Q: The target is a DUF2779 domain-containing protein from Campylobacterales, possibly just one domain of it, and the binder is an 82-residue minibinder.

Target: MTNKIINKTYIKTHTKLIRDYFSALTFPIYYLELSEVKQSEKKCSYFFYSLHIEYEDKSIEHKELDIVDNSDSHLTLAAILCKDIPNNVSILSSNIKMQKQIIKDLAIKYESLSPNLISIYENSKDLHCAFKETKEQF

Starting binder: DEEEFRERIEEMRRFGGPPLRRIRRLFERVADRDDADDDDDDDDDDGRAFEELLDQIEDFFDEWSERPGTIKKIIKEFLRER

The two are predicted to dock like this:
């Protein structure tokens, strides 16, 4: 949209911001994709859940949830998130707003799972937001 | 039918992680660049390479932005049939 003049100062500033953003990442790195699809006419919802785990040796493990179409889907999702994602790990995504809202709602609803769900909420970083924030400053 | 839905949605799940890892690695290439202030008179290569990298990241996210809508469509079609 807007034209930016790219010079050495811009490059240096931008690279520093990116470096600072990723400086806390530790292996294994969790790539989380989570969304909810509601169908108001049927009063049902479906959760899309996919998790990839990258280890330091570059291997990747994939975890997913078989679809549950019922009133227990929220508890099932909350339990699977806590089972698959440890506390205090590096989590990356590209749709953080919907993801964090879902996790927040689950943490409120299921108090016994809240500490782990809050950890997932707080440790999640959005690659798209990081890119947009640095771009918009210029 | 349910088997077709399962195949489509499983494909979407498996395709999600590797592209995000690729983009994370592109960000790391940006973060790992040394400051070239001290010995290079030709700024065009540094600026062009940097701009090209940013364009790649932007193109990825533009393309990726369609993914949530595609997933939602697949799921809504399945839920409607049930």
């Amino acid at each position: 949209m807007t034209n930016k003049i790219i010079n050495k100062t811009y490059i240096k500033t931008h690279t520093k911001l990116i470096r600072d953003y990723f400086s806390a990442l530790t292996f294994p790195i969790y790539y989380l994709e989570l969304s909810e699809v509601k169908q108001s006419e049927k009063k049902c919802s479906y959760f899309f859940y996919s998790l990839h785990i990258e280890y330091e040796d570059k291997s990747i493990e994939h975890k997913e949830l078989d679809i549950v179409d019922n009133s227990d889907s929220h508890l099932t999702l909350a339990a699977i998130l806590c089972k698959d994602i440890p506390n205090n790990v590096s989590i990356l995504s590209s749709n953080i707003k919907m993801q964090k809202q879902i996790i927040k709602d689950l943490a409120i609803k299921y108090e016994s799972l809240s500490p782990n769900l809050i950890s997932i909420y707080e440790n999640s970083k959005d690659l798209h937001c990081a890119f947009k924030e640095t771009k918009e400053q210029f | 039918d349910e088997e077709e839905f399962r195949e489509r949605i499983e494909e979407m799940r498996r395709f999600g992680g590797p592209p995000l890892r690729r983009i994370r690695r592109l960000f790391e290439r940006v973060a790992d660049r040394d400051d070239a202030d001290d010995d290079d008179d030709d700024d065009d290569d540094d600026g062009r390479a940097f701009e090209e990298l940013l364009d790649q990241i932007e193109d990825f996210f533009d393309e990726w932005s369609e993914r949530p809508g595609t997933i939602k469509k697949i799921i809504k079609e399945f839920l409607r049939e049930r």

How does the binder sit?

A: It lays two helices against the target. The first runs over the strands bearing target Y31, F48 and H52, then reaches target helices around I18 and F131. The second returns past those helices and ends near target V37 and Y46. All structures and binding effects here come from computation, with nothing measured.

Q: The first variant changes E to A at position 58 and I to F at 75. Binder E58 touches target F131 and salt-bridges K135; binder I75 rests on target V37 and Y46. Would this hurt binding?

A: Yes, it's predicted to hurt badly, and no reliable pose emerges. Alanine cannot pair with lysine, and the larger ring may not fit, but either change could be responsible.

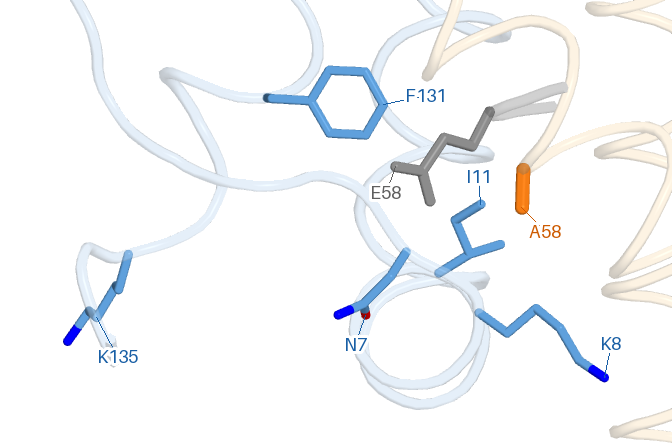
E to A at 58 near target F131 and K135, with the old side chain gray, the new one orange and target residues blue. Each close-up shows one of several predicted models, with close polar atoms joined by dashes; some don't hold up in repeat predictions, and the text doesn't count them.

Q: Next are A to Q at 36, a loop position without lasting contact, and F to Y at 61, which sits against target L127, H128 and F131. Is binding better, or not?

A: Not better; it's predicted to be worse. Binder Q36 stays unengaged, while Y61 no longer touches target L127. A hydroxyl may suit this largely nonpolar patch poorly.

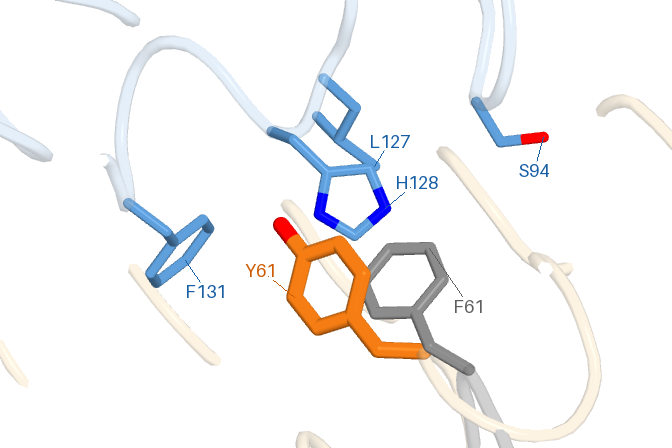
F to Y at 61, with target L127, H128 and F131.

Q: Take R to Y at 21 and R to L at 24. Binder R21 lies on target Y31, E54 and I60. Binder R24 touches target L25, I29 and L92, hydrogen-bonds Y31 and salt-bridges E54. Does the grip weaken or strengthen?

A: It weakens greatly in the prediction, leaving the placement uncertain. Removing both positive charges beside acidic target E54 is a plausible cause.

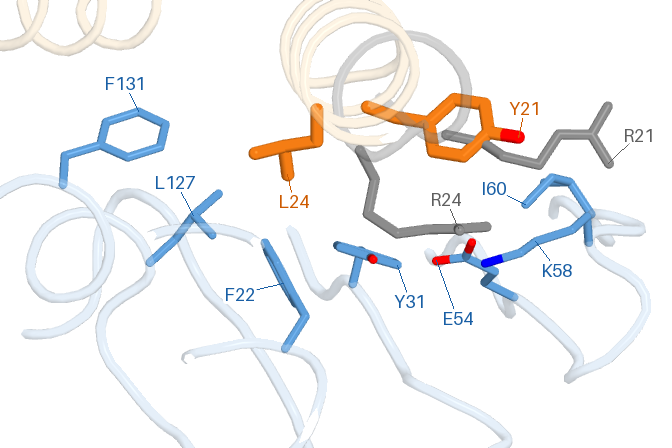
R to Y at 21 and R to L at 24, with target Y31, E54 and I60.

Q: Now R to I at 13 and L to F at 54. Binder R13 touches target F48 and S50, salt-bridges E64 and hydrogen-bonds the backbone of Y49 and L65. Binder L54 meets target H14 and F131. Is binding gained or reduced?

A: Sharply reduced, the model says, with no dependable pose. Isoleucine's side chain cannot make those polar bonds, though crowding by phenylalanine could also matter.

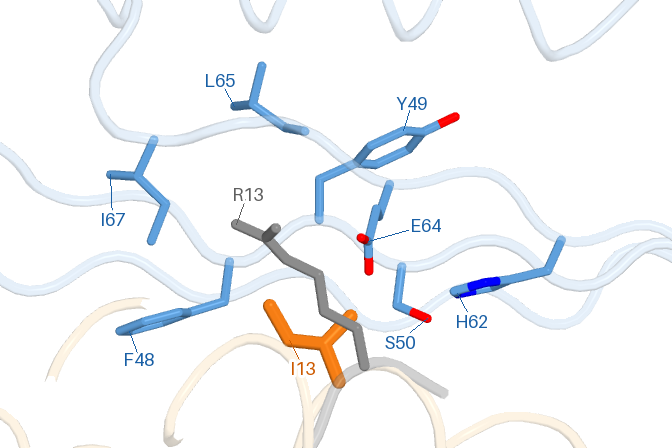
R to I at 13, with target F48, Y49, E64 and L65.

Q: Consider E to L at 51, which only grazes target I6, with L to M at 54, beside target H14 and F131. Does binding go down?

A: No, it's predicted to go up. Binder L51 settles against target I6, while M54 keeps F131 but leaves H14. Leucine probably suits a nonpolar neighbour better than glutamate does, though flexible methionine may contribute. Both changes enter the parent sequence, the best design so far, on which further variants are built.

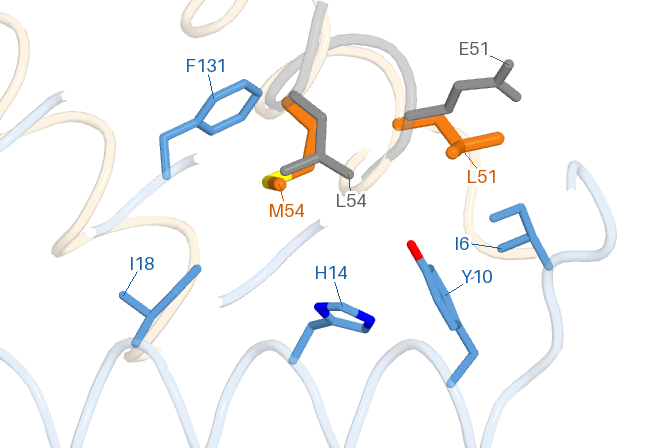
E to L at 51 and L to M at 54, with target I6, H14 and F131.

Q: Binder G17 hydrogen-bonds target H52 through its backbone, and loop residue D34 now salt-bridges target R19. Would G to F at 17 and D to V at 34 hurt?

A: Yes, they're expected to. Binder F17 reaches target Y31, H52 and I60, and V34 touches target T15, but both original bonds disappear. The added nonpolar contact apparently fails to compensate.

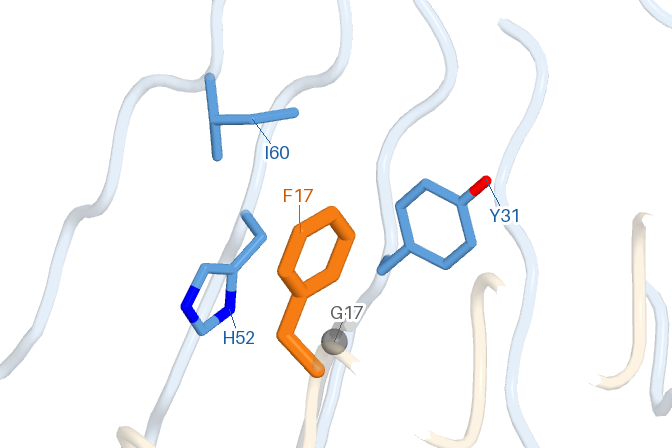
G to F at 17, with target Y31, H52 and I60.

Q: Is binding better after G to S at 16 and D to E at 43? Binder G16 brushes target E33 and H52, and D43 has no stable contact in the parent sequence.

A: Better, yes, by prediction. Binder S16 touches target E33 and hydrogen-bonds S50 and H52, while E43 just skims target K8. A small hydroxyl fitting among polar groups is the likelier explanation, though it isn't tested alone. Both changes join the parent sequence.

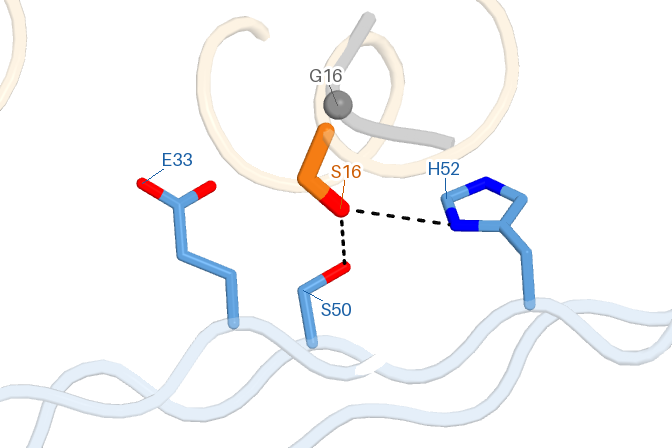
G to S at 16, with target E33, S50 and H52.

Q: What about I to K at 9, now grazing target F48, and R to L at 13, whose salt bridge is now with target D66? Does the grip weaken or strengthen?

A: The modelled grip weakens severely, and no pose is convincing. The pair puts charge beside an aromatic ring and removes it from a polar site; either could be costly.

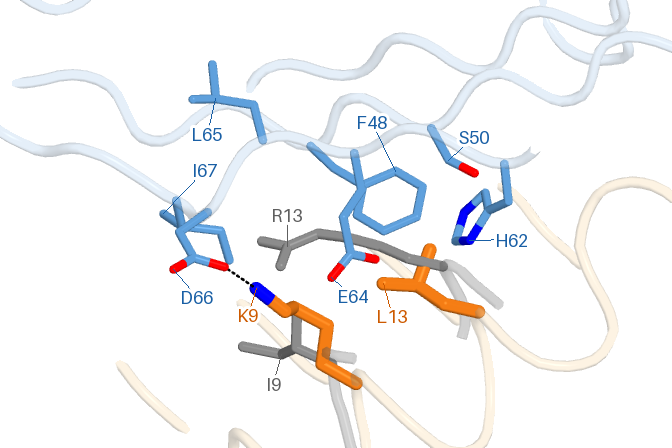
I to K at 9 and R to L at 13, with target F48, L65 and D66.

Q: Binder R21 lies on target Y31 and I60 and now salt-bridges E54; binder P68 scarcely reaches target N95. Is binding gained or reduced with R to Q at 21 and P to R at 68?

A: Heavily reduced, as computed. Binder Q21 trades the salt bridge for a hydrogen bond and loses target I60, while R68 bonds to target S94. Binder R13 and R14 also lose backbone bonds, suggesting that the first helix shifts.

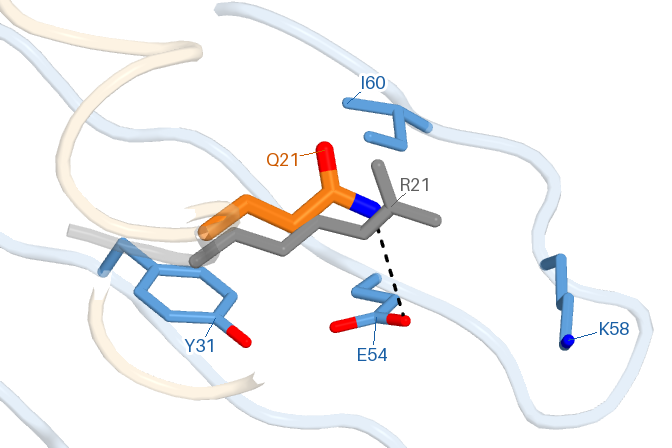
R to Q at 21, with target Y31, E54 and I60.

Q: With I to V at 9, at the edge of target F48, and I to W at 57, against target F131, does binding go down?

A: Yes, predicted binding falls steeply, without a trustworthy pose. Trimming a marginal contact seems mild, so tryptophan's bulk is the stronger suspect.

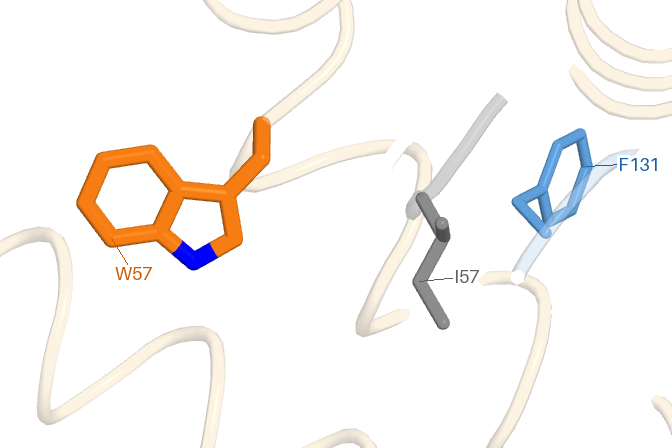
I to W at 57, overlaid on the parent's pose, with target F131.

Q: Would G to E at 17, whose backbone bonds to target H52, and D to R at 46, lightly touching target I11, hurt binding?

A: Yes, considerably, the model says. Binder R46 stays peripheral, while E17 holds no contact and binder R14 also loses its bond to target H52. As with phenylalanine, a side chain here may disturb the close backbone approach.

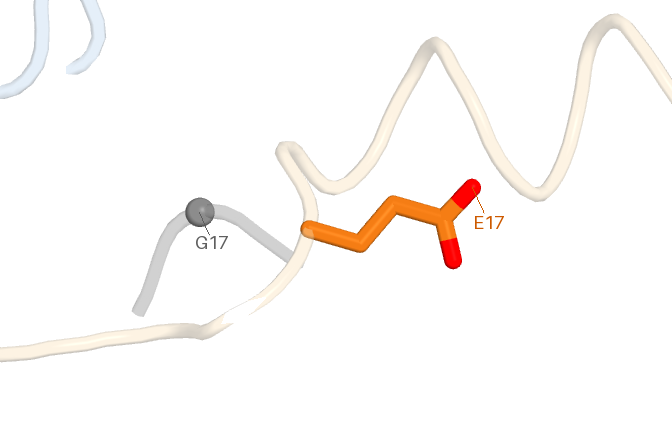
G to E at 17, with the parent overlaid on the variant's pose and no target residue near enough to draw.

Q: Binder L20 nestles against target Y31, S93 and L127, and binder I71 against target F48. Is binding better with L to V at 20 and I to K at 71?

A: No, it's predicted to be far worse, with no clear placement. Valine may fall short of its neighbours, and lysine brings charge to a nonpolar contact.

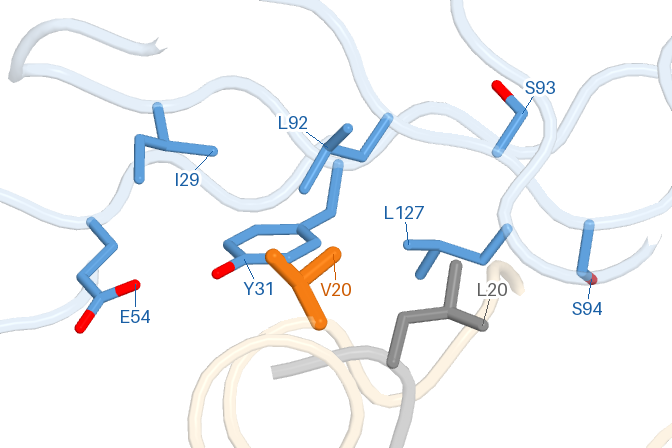
L to V at 20, overlaid on the parent's pose, with target Y31, S93 and L127.

Q: Binder R14 bonds to target H52 through its backbone, and binder K76 leans on target V37. Do R to H at 14 and K to Q at 76 weaken or strengthen the grip?

A: Neither; the predicted grip is essentially unchanged, so the parent sequence stays. Both contacts survive, probably because neither needs a charge, and binder H14 also touches target H62. Binder S16 switches its hydrogen bonding to target E33.

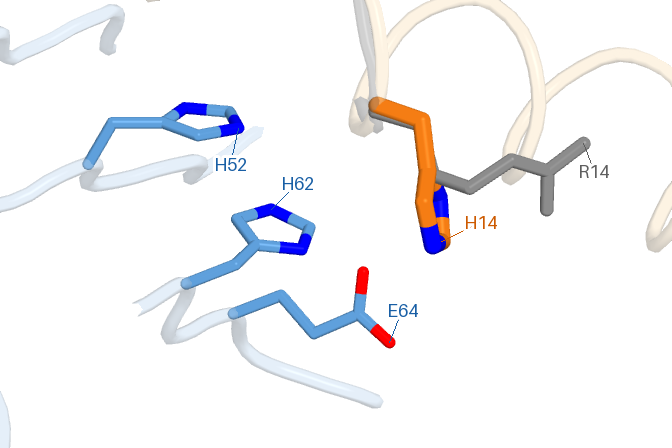
R to H at 14, with target H52 and H62.

Q: Next come R to Q at 13, bonded to target L65 and D66, and R to Y at 67, which salt-bridges target E33. Is binding gained or reduced?

A: Greatly reduced, by prediction. Binder Q13 keeps most of arginine's contacts and Y67 lies on target E33 and F48, but both salt bridges go. Binder S16 also loses contacts, so disruption around target E33 may matter.

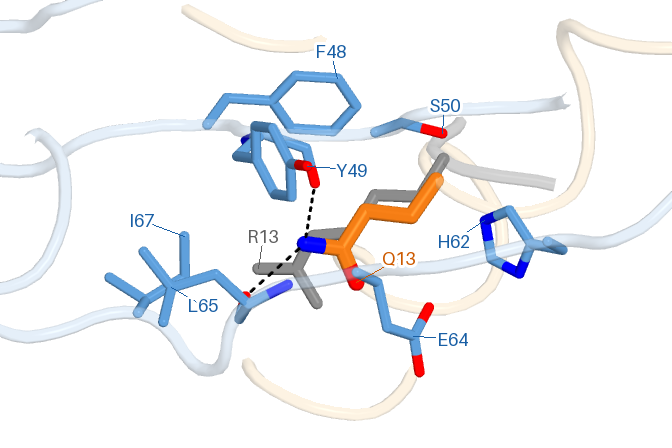
R to Q at 13, with target F48, S50 and L65.

Q: Does binding go down with R to M at 13, in that same polar site, and L to F at 79, which touches target Q39 and Y46?

A: Yes, it's expected to drop a long way, and the pose is unresolved. Methionine offers length without a side-chain hydrogen-bond donor, and the ring at 79 may be too large.

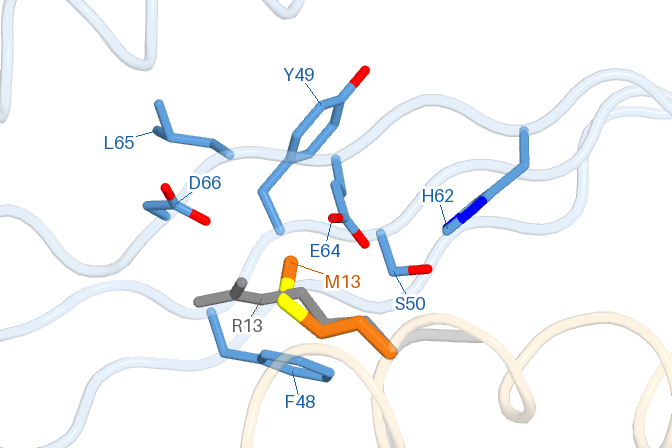
R to M at 13, with target F48, L65 and D66.

Q: Would R to K at 13, by target D66, and R to Y at 24, which bonds to target Y31 and E54, hurt?

A: Yes, severely in the model, which finds no reliable pose. Lysine keeps the charge without arginine's flat, branched tip, but losing the salt bridge at 24 could equally explain it.

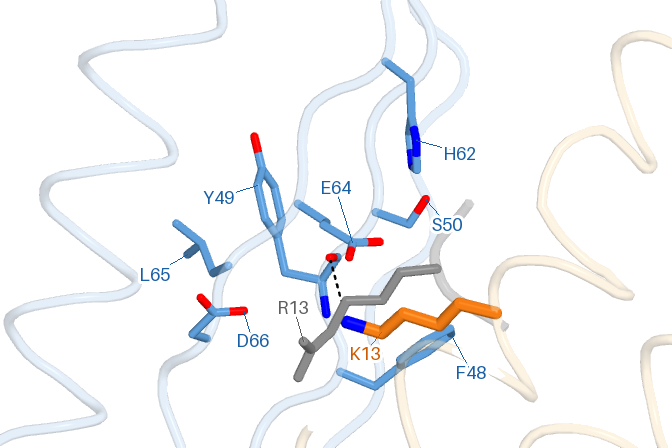
R to K at 13, with target E64, L65 and D66.

Q: Is binding better with L to N at 51, on target I6, and F to I at 61, against target L127, H128 and F131?

A: No, computed binding is much worse and the placement doubtful. Asparagine makes a nonpolar contact polar, and isoleucine probably cannot cover what the ring does.

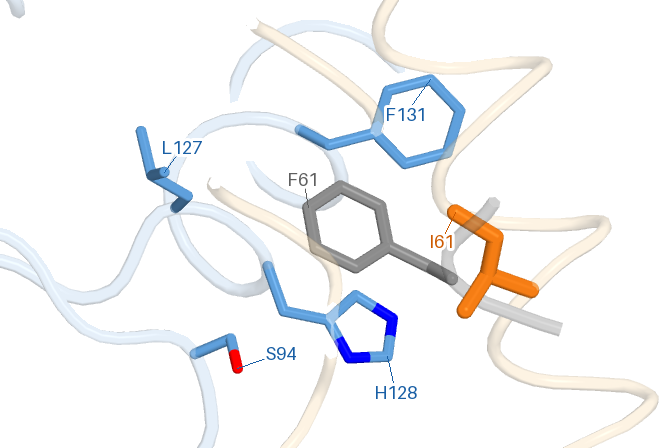
F to I at 61, overlaid on the parent's pose, with target L127, H128 and F131.

Q: Binder R21 pairs with target E54, and binder R67 with target E33. Do R to M at 21 and R to N at 67 weaken or strengthen the grip?

A: They're predicted to weaken it drastically, with no settled pose. Neither replacement can form a salt bridge, consistent with the earlier losses at both positions.

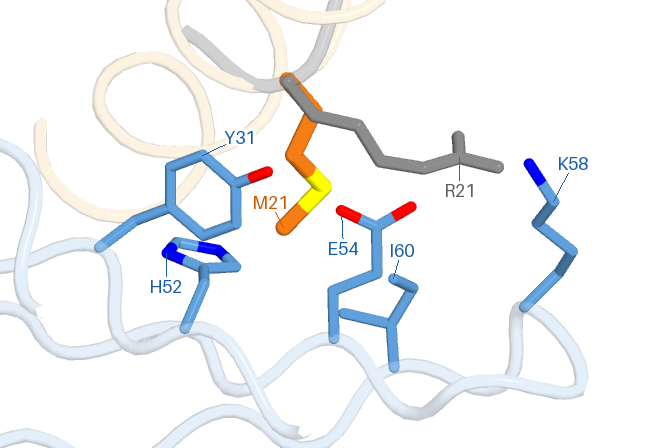
R to M at 21, with target Y31, E54 and I60.

Q: Is binding gained or reduced with R to H at 13, bonded to target L65 and D66, and E to L at 43, which skims target K8?

A: Neither; predicted binding is about level, and the parent sequence stays. Binder H13 touches target F48, H62 and E64 and hydrogen-bonds S50, while L43 meets target N7 and K8. The salt bridge at 13 therefore seems dispensable here. A flat, polar ring may substitute for arginine's tip, or leucine may offset a loss.

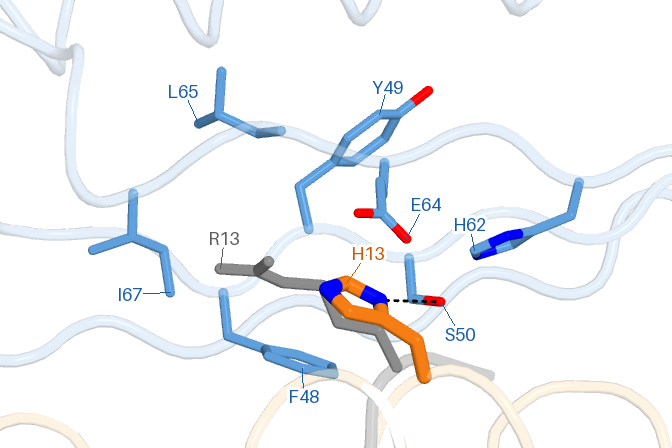
R to H at 13, with target F48, S50, H62 and E64.

Q: Which design is best overall?

A: The one carrying G to S at 16, D to E at 43, E to L at 51 and L to M at 54. It has a confidently modelled interface and is predicted to bind far better than the start.

Final binder: DEEEFRERIEEMRRFSGPPLRRIRRLFERVADRDDADDDDDDEDDDGRAFLELMDQIEDFFDEWSERPGTIKKIIKEFLRER

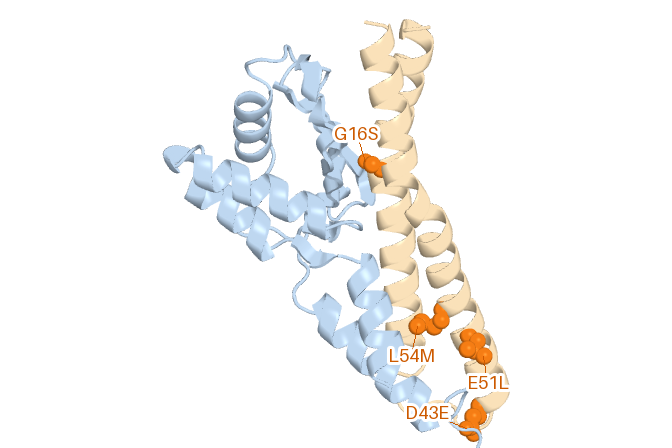
The final complex, with the target pale blue, the binder pale orange and side chains differing from the start as orange spheres.

Q: What does this target want from a binder?

A: Changes always come in pairs, so single-position preferences are inferences. The predictions favor arginines at binder 21 and 24 facing target E54, and at 67 facing target E33. Binder 13 suits arginine, or possibly histidine. Near target H52, they favor glycine at binder 17 and a small polar serine at 16, while 14 tolerates histidine.

They also favor well-fitted nonpolar side chains: binder L20 by target Y31, L51 on target I6, M54, I57 and F61 around target F131, and I71 and I75 on target F48. They weigh against neutralizing the arginines at 21, 24 and 67, adding bulk at 17, putting larger rings at 54, 57, 75 or 79, shortening 20 or 61, and bringing polar groups into the nonpolar contacts.